# Mutating a nanobody against a ProQ/FinO domain protein

The starting design is a 119-residue nanobody directed at a ProQ/FinO domain-containing protein from Candidatus Hamiltonella defensa.

Target: MKNESQFNRIKSVLTFLSQKFPRCFVLQGKVRPLKIGIFQDLTERLQGEKLTKTQLRSAVRFYTLGWRYLFSMKSGAKRIDLEGFSCETVEEQHEKHAQKQLSDANIRRQKRKNDAQMNKKSQAIVNRDQLG

Starting nanobody: QVQLVESGGGLVQAGGSLRLSCTASGRTSSIFEMAWFRQAPGKEREFLATVDWRGGSTYYMDSVKGRFTISRDKGKNTVYLQMDSLKPEDTAVYYCTAQVLRGRITKYWGQGTQVTVSS

In silico complex, binder last:
């Protein structure tokens, strides 16, 4: 339904990105961390394409929240630009954030959710660094 | 919302095999990926393998590639981990996880199943 349409749209955009920037976006196999600010590079390079910024943002967010990406975020690992060239390294704070995302247990969150249902703010800040 | 239950763990001799299963229940319709992790005492949780739920594409970490096989049965909402050529260093609690897209991505984890490989 709505979720199926959203998923298909995201995968379609990711397929396009992997075709346009094959050294940057990988659909299968090993994934590398992305340049900080990669989203702005995308919007500049894709100005003539029929893609909205919202579509691009959703696709990049989906890609960077996946297991392969989170596990690639090791301190000292090289980040890549749209052409696949190394441009900077993953810092300890980014690695710690990714490890927290990997280690969060649904059981602990469900217990806290049952006890404290009204506090829903805490996750919005975390994705800022990856989207620029 | 989504509950995951692992099974198939146990004690096995080095060189042996085990097959782990993980069944999803609850609101499972928007699962798009399932994966296996493990955690040995005192170590960080380790990603092992993942399967794309709709297309069936798999990815393996080098530490288990060639020895472990992830597969899924969509009709049973079940993911499997076939573990062959087991080594004592594979001793860990094995966790199943699922990713769900309902406006946003949410991750669910099972309680884990113990695998112990004796020499």

Numbering runs sequentially along each chain and follows no antibody scheme. All structures and outcomes here are computed, and none has been checked by experiment.

The nanobody sits across several helices of the target. Its framework residues Phe37, Phe47 and Trp109 gather around target Trp67, joined by Glu33 from CDR1 and Thr97, Gln99 and Lys107 from CDR3. Binder Phe32, Leu101 and Ile105 cover a neighbouring patch formed by target Phe7 and Phe62. In CDR2, Arg54 reaches the target's N-terminal helix, while Ser57 and Tyr59 meet the target loop around Gly29. This design is our first baseline.

## 1. Glu33→Arg, Arg54→Lys and Ser57→Asn

Binder Glu33 packs on target Trp67, and Ser57 hydrogen-bonds to target Gln28. Arg54 forms a salt bridge with target Glu4, lies on Phe7 and hydrogen-bonds to Asn8. Should these mutations be adopted, the target is predicted to be held more weakly. The mutant has no reliable pose, so I can only suspect the charge reversal or the loss of arginine's flat, multi-donor head.

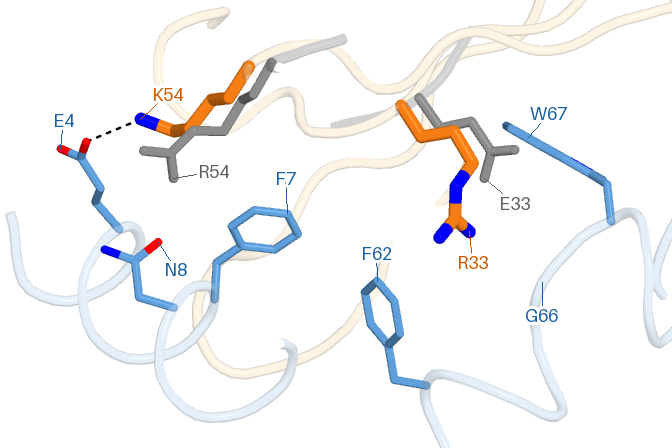
Binder Arg54→Lys and Glu33→Arg near target Glu4, Phe7 and Trp67, with old side chains gray, new ones orange and target residues blue. These views use one predicted model apiece and draw its polar contacts as dashes; the text follows the consensus of the predictions, so the two can differ.

## 2. Glu33→Asp and Tyr59→Lys

Binder Glu33 touches target Trp67, while Tyr59 in CDR2 rests on target Gly29, Lys30 and Arg68. This mutant is modelled as a far weaker binder than the baseline. Its placement is uncertain. A lysine beside two basic target residues would plausibly be repelled, though shortening Glu33 may also matter.

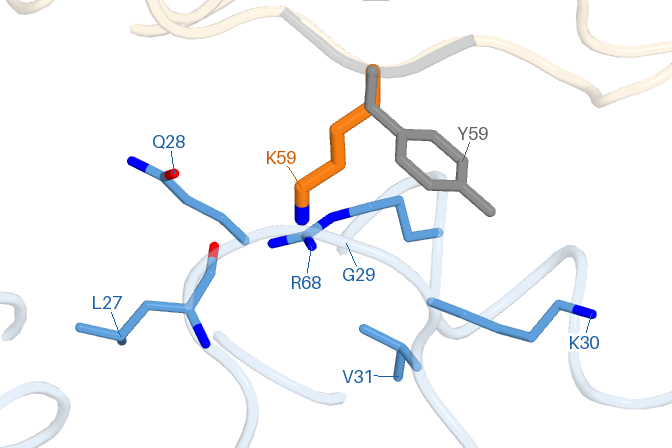
Binder Tyr59→Lys, laid onto the baseline pose, near target Gly29, Lys30 and Arg68.

## 3. Tyr59→Phe and Gly103→Asn

Binder Tyr59 lies on target Gly29, Lys30 and Arg68, and the backbone of Gly103 in CDR3 hydrogen-bonds to target Gln6. Predicted binding is impaired. Phe59 keeps the same neighbours, but Asn103 makes no lasting contact, and a new salt bridge from binder Asp52 to target Lys11 does not rescue the mutant. The lost backbone bond is a suspect, as is the missing tyrosine hydroxyl.

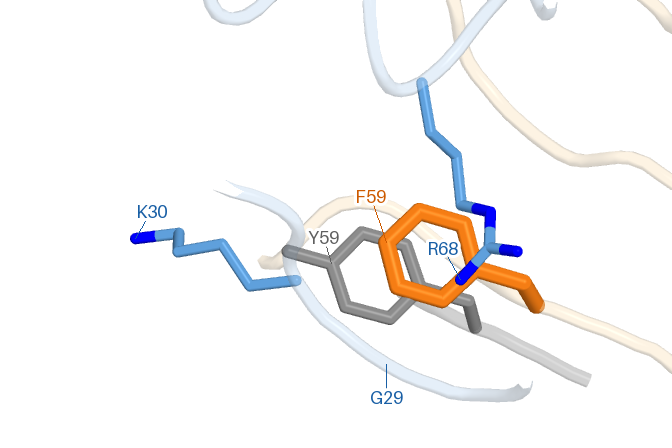
Binder Tyr59→Phe beside target Gly29, Lys30 and Arg68.

## 4. Ser30→Pro, Ala35→Ser and Tyr59→Asp

In CDR1, Ser30 hydrogen-bonds to target Asn3 and Ala35 grazes target Trp67, while CDR2's Tyr59 covers the target's Gly29 loop. For this combination, the model expects binding to fall steeply. No dependable pose emerges. Aspartate ought to suit the nearby positive charges, so losing the ring may outweigh charge, but the other mutations could equally be responsible.

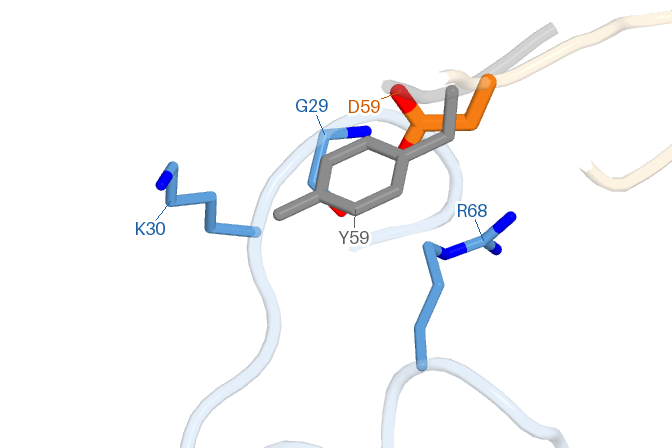
Binder Tyr59→Asp near target Gly29, Lys30 and Arg68.

## 5. Thr97→Ile and Leu101→Asn

Both sit in CDR3, with Thr97 against target Trp67 and Leu101 against target Gln6 and Phe7. Judged against the baseline, the pair confers diminished predicted binding. The mutant cannot be placed with confidence. A small polar amide is probably poor cover for Phe7, although isoleucine might also crowd Trp67.

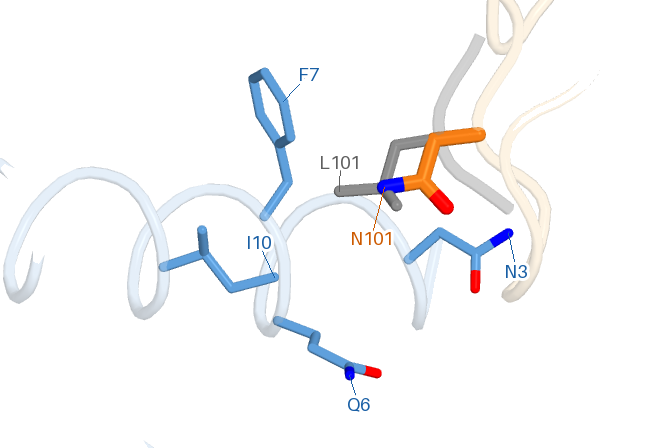
Binder Leu101→Asn near target Gln6, Phe7 and Ile10.

## 6. Gly55→Phe

Gly55 in CDR2 has no persistent contact with the target. Upon this mutation, the complex is predicted to form less readily. There is no trustworthy pose to explain why, but glycine permits backbone angles that phenylalanine resists, and the loop may need them.

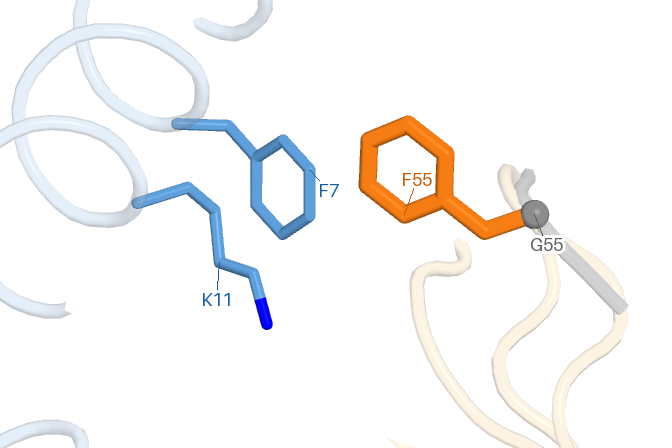
Binder Gly55→Phe, laid onto the baseline pose, near target Phe7 and Lys11.

## 7. Arg54→Leu

Binder Arg54 engages Glu4, Phe7 and Asn8 on the target's N-terminal helix. Should leucine be adopted, the target is expected to be held more weakly. The pose is unresolved, but this mutation stands alone. Leucine offers neither a salt bridge nor a hydrogen bond, so I infer that the site wants arginine's polar head as well as its packing.

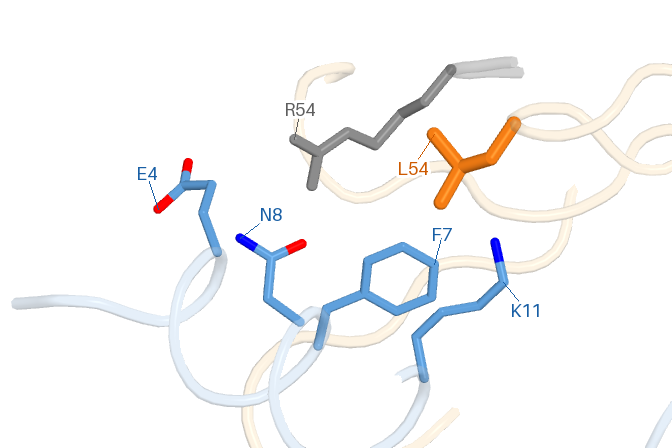
Binder Arg54→Leu near target Glu4, Phe7 and Asn8.

## 8. Ser30→Asp, Gln99→Met and Arg102→His

Binder Ser30 and Arg102 both contact target Asn3, and Gln99 packs on target Trp67. This mutant is about the same as the baseline in predicted binding. Asp30 keeps the hydrogen bond, Met99 lies on target Gly66 and Trp67, and His102 only brushes Asn3. Small gains and losses may cancel, and the starting design remains the baseline.

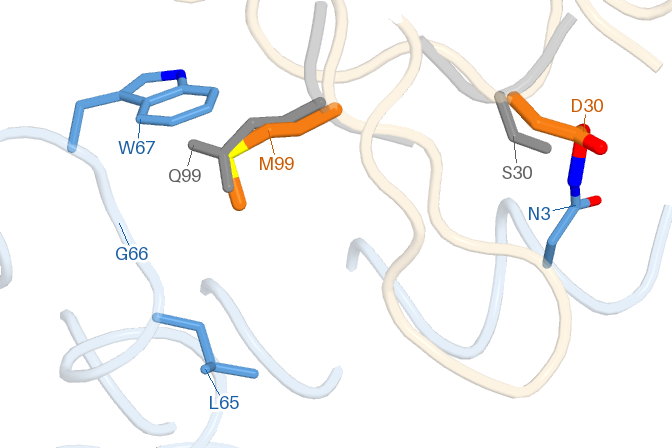
Binder Gln99→Met and Ser30→Asp with target Asn3, Gly66 and Trp67.

## 9. Ala35→Leu, Thr50→Leu and Gly103→Ser

Ala35 in CDR1 and Thr50 in CDR2 lie at the fringe of target Trp67, and binder Gly103 makes its backbone bond to target Gln6. Predicted binding is severely impaired. Without a credible pose, my guess is that the leucines overfill the space Trp67 occupies, though serine could also disturb CDR3.

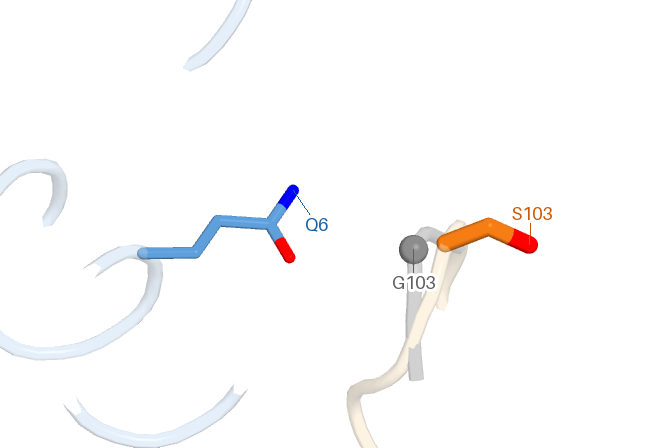
Binder Gly103→Ser, laid onto the baseline pose, near target Gln6.

## 10. Gly103→Leu

Binder Gly103 meets target Gln6 through its backbone. For leucine here, the model expects binding to fall. Leu103 merely skims target Asn3 and Gln6, and the hydrogen bond is gone. In this version of CDR3, the side chain seems to unsettle the backbone without earning useful packing.

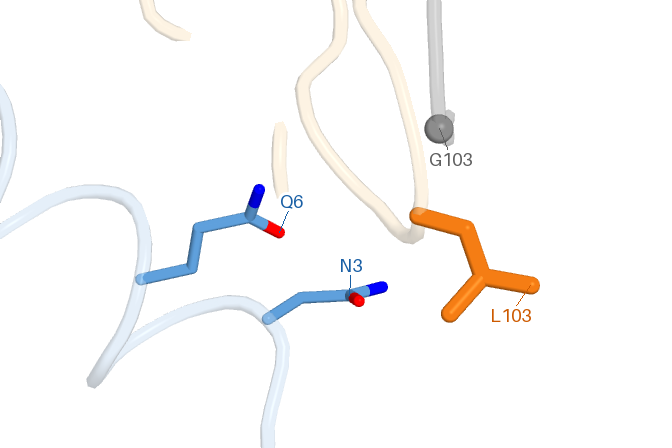
Binder Gly103→Leu beside target Asn3 and Gln6.

## 11. Phe32→Tyr, Ser57→Asn and Ile105→Pro

Binder Phe32 packs on target Phe7 and Phe62, Ile105 on Phe62, and Ser57 hydrogen-bonds to target Gln28. Judged against the baseline, these mutations confer improved predicted binding, and all are carried forward. Tyr32 keeps its aromatic partners, Asn57 rests on Gln28, and Pro105 touches target Leu65 as well as Phe62.

Binder Leu101 now reaches target Ile10 and binder Trp109 reaches target Leu102, while binder Arg102 leaves target Asn3. Proline may stiffen CDR3 in a shape that suits the hydrophobic patch, but the credit belongs to the set.

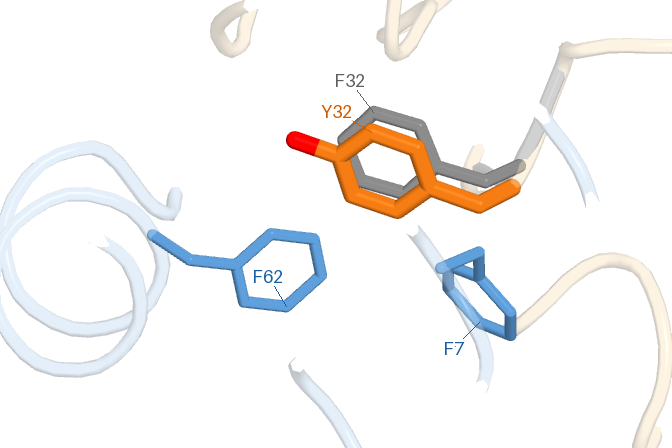
Binder Phe32→Tyr against target Phe7 and Phe62.

## 12. Ser30→Asp, Gln99→Met and Tyr108→Phe

Binder Ser30 bonds to and packs on target Asn3, Gln99 lies on target Trp67, and Tyr108 in CDR3 lightly touches target Asn106. Upon these mutations, the modelled complex forms less readily. Asp30 keeps its hydrogen bond and Met99 its packing, but Phe108 loses touch and the pose shifts. Binder Lys107 loses its bond to the target Leu65 backbone, and binder Trp109 leaves target Leu102. The first two mutations were tolerated in mutant 8, so either Phe108 or the changed background may be responsible.

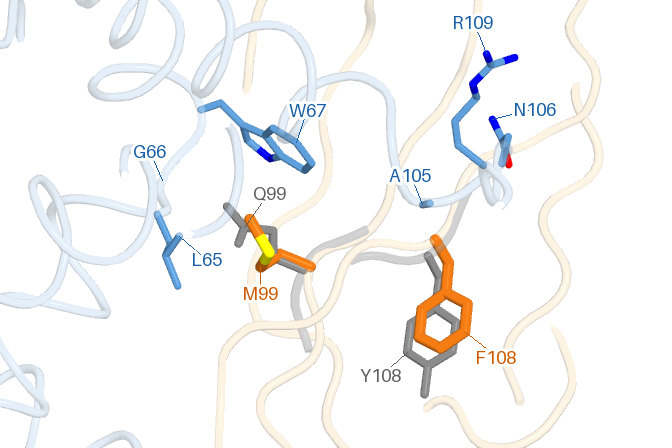
Binder Gln99→Met and Tyr108→Phe near target Trp67, Ala105 and Asn106.

## 13. Tyr32→Phe and Gln99→Met

Binder Tyr32 covers target Phe7 and Phe62, and Gln99 flanks target Trp67. The double mutant is predicted to be a much weaker binder than the baseline. It finds no convincing pose. Phe32 and Met99 coexisted without apparent harm in mutant 8, so the hydroxyl, the amide or both may matter more in this background.

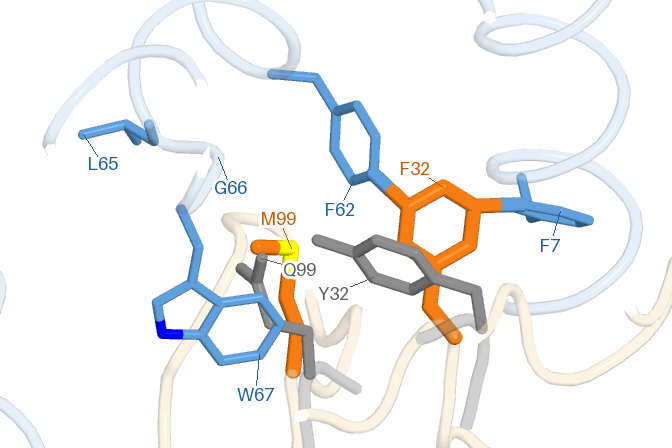
Binder Tyr32→Phe and Gln99→Met near target Phe7, Phe62 and Trp67.

## 14. Gly55→Phe

Binder Gly55 still makes no steady contact in the current baseline. Predicted binding under this mutation is impaired. Phe55 finds no partner, the pose moves, and binder Trp109 loses its packing on target Asn106. As in mutant 6, an indirect effect through the shape of CDR2 seems plausible.

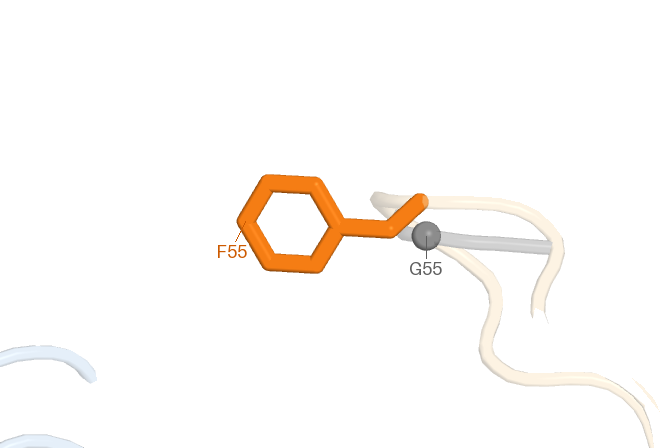
Binder Gly55→Phe, with no target residue close enough to be drawn.

## 15. Thr97→Asn

Thr97, at the base of CDR3, packs on target Trp67. For asparagine, the model expects binding to rise, and the mutation joins the baseline. Asn97 keeps the packing and adds a hydrogen bond to Trp67, probably helping to orient a ring that has a polar NH as well as greasy faces.

The pose adjusts, bringing binder Phe37 onto target Phe71 and binder Gln39 into a hydrogen bond with target Asp104. Binder Glu33 and Ala35 leave Trp67, and binder Met61 leaves Phe71.

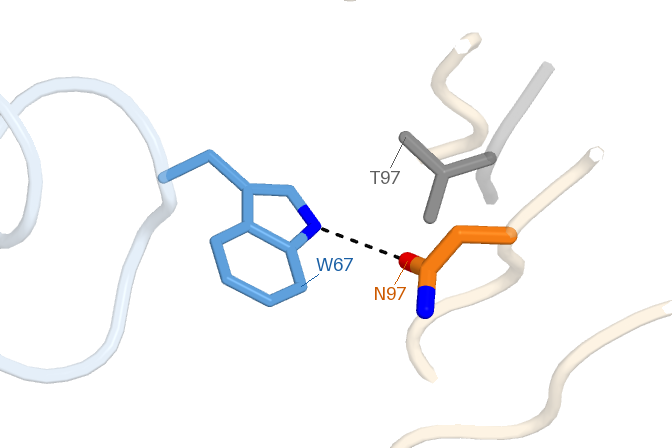
Binder Thr97→Asn beside target Trp67.

## 16. Leu101→Tyr

Binder Leu101 lies on target Gln6, Phe7 and Ile10. Judged against the baseline, tyrosine confers improved predicted binding, and it is kept. The ring retains those neighbours and extends to target Asn3 and Phe62, apparently filling the space between the helices better. The backbone bond of binder Gly103 moves from Gln6 to Asn3, binder Ser30 loses its bond to Asn3, and binder Arg45 settles on target Leu102.

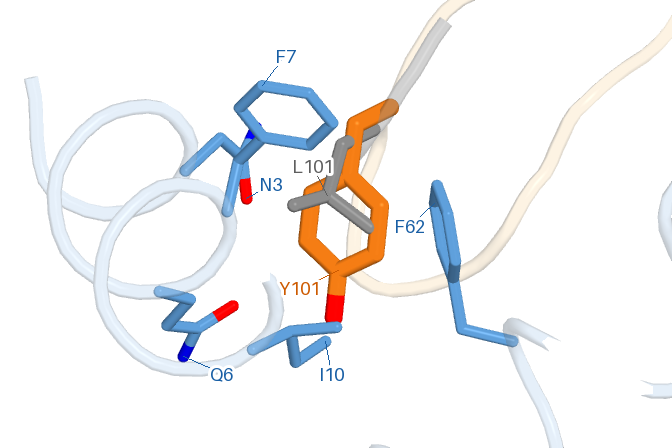
Binder Leu101→Tyr among target Asn3, Gln6, Phe7, Ile10 and Phe62.

## 17. Gly103→Tyr and Lys107→Ile

Binder Gly103 now bonds through its backbone to target Asn3, while Lys107 packs on target Trp67 and bonds to the target Leu65 backbone. Upon these mutations, the complex is predicted to form more readily, and both enter the baseline. Tyr103 packs on Asn3, and Ile107 stays on Trp67 while making a backbone-to-backbone hydrogen bond with target Ala105.

The pose shifts, giving salt bridges from binder Glu33 to target Arg68 and binder Glu44 to target Lys74, plus a backbone bond from binder Val2 to target Asn106. Binder Phe37 and Arg45 leave target Leu102, and binder Gln3 leaves target Met118. Isoleucine may suit the tryptophan better, and the remodelled CDR3 may now accommodate a side chain at 103, but the effects cannot be separated.

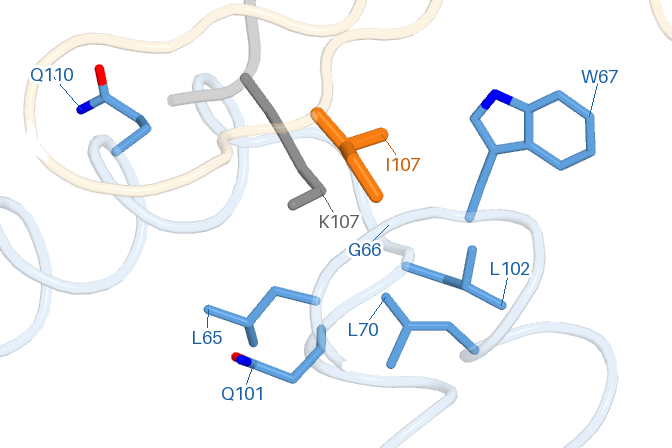
Binder Lys107→Ile near target Leu65, Trp67 and Leu70.

## 18. Tyr101→Leu

Binder Tyr101 hydrogen-bonds to target Gln6 and packs on Gln6, Phe7, Ile10 and Phe62. Should leucine be restored, the target is predicted to be held far more weakly, so tyrosine stays. Leu101 reaches only Ile10 and Phe62, and the pose shifts. Binder Ala35 regains target Trp67, but binder Val2, Tyr59 and Gln99 lose their respective contacts with target Asn106, Gln28 and the Trp67 backbone. The surrounding interface seems to have come to depend on the tyrosine.

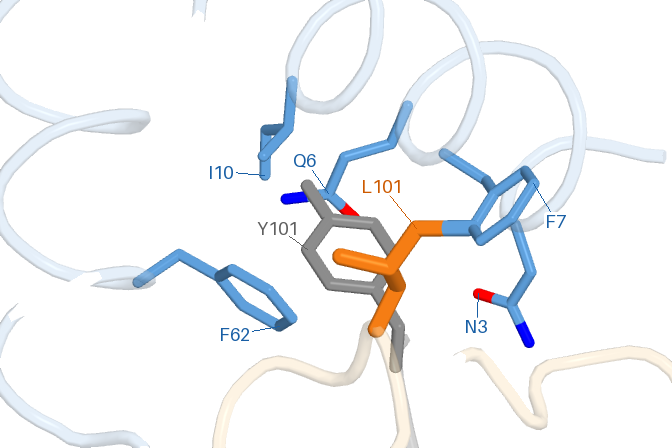
Binder Tyr101→Leu among target Gln6, Phe7, Ile10 and Phe62.

## What this target wants

The best design overall is mutant 17, which has a confidently modelled interface and far better predicted binding than the start. It carries Phe32→Tyr, Ser57→Asn, Thr97→Asn, Leu101→Tyr, Gly103→Tyr, Ile105→Pro and Lys107→Ile.

Final nanobody: QVQLVESGGGLVQAGGSLRLSCTASGRTSSIYEMAWFRQAPGKEREFLATVDWRGGNTYYMDSVKGRFTISRDKGKNTVYLQMDSLKPEDTAVYYCNAQVYRYRPTIYWGQGTQVTVSS

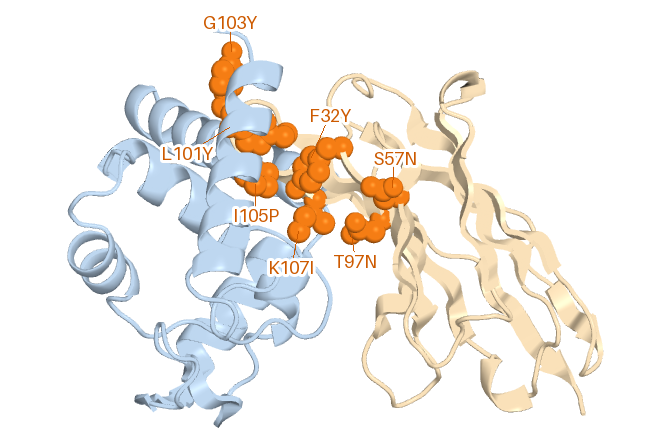
The final complex, with the target pale blue, the binder pale orange and side chains that differ from the start as orange spheres.

The predictions favor aromatic cover for the target's Phe7, Ile10 and Phe62 patch. Tyrosine at binder position 101 is the best-supported choice, offering a broad ring and a hydrogen bond to target Gln6. Binder Tyr32 and Pro105 complete that cover, though neither was tested alone.

Around target Trp67 and Phe71, they favor hydrophobic packing from binder Phe37, Phe47, Ile107 and Trp109, with Gln99 bonding to the Trp67 backbone. Asparagine is preferred to threonine at binder position 97, although its direct bond is not evident in the final pose. At the rim, they favor complementary charges, with binder Arg54, Glu33 and Glu44 facing target Glu4, Arg68 and Lys74. Binder Arg104 remains near the like-charged target Arg61, an untested liability.

The clearest things to avoid are leucine at binder positions 54 and 101 and phenylalanine at 55. Charged replacements for binder Tyr59 and added bulk at 35 and 50 also look unfavorable, though only in combinations. Binder position 103 appears to depend on context, so the predictions support tyrosine there only alongside Ile107 and the remodelled CDR3.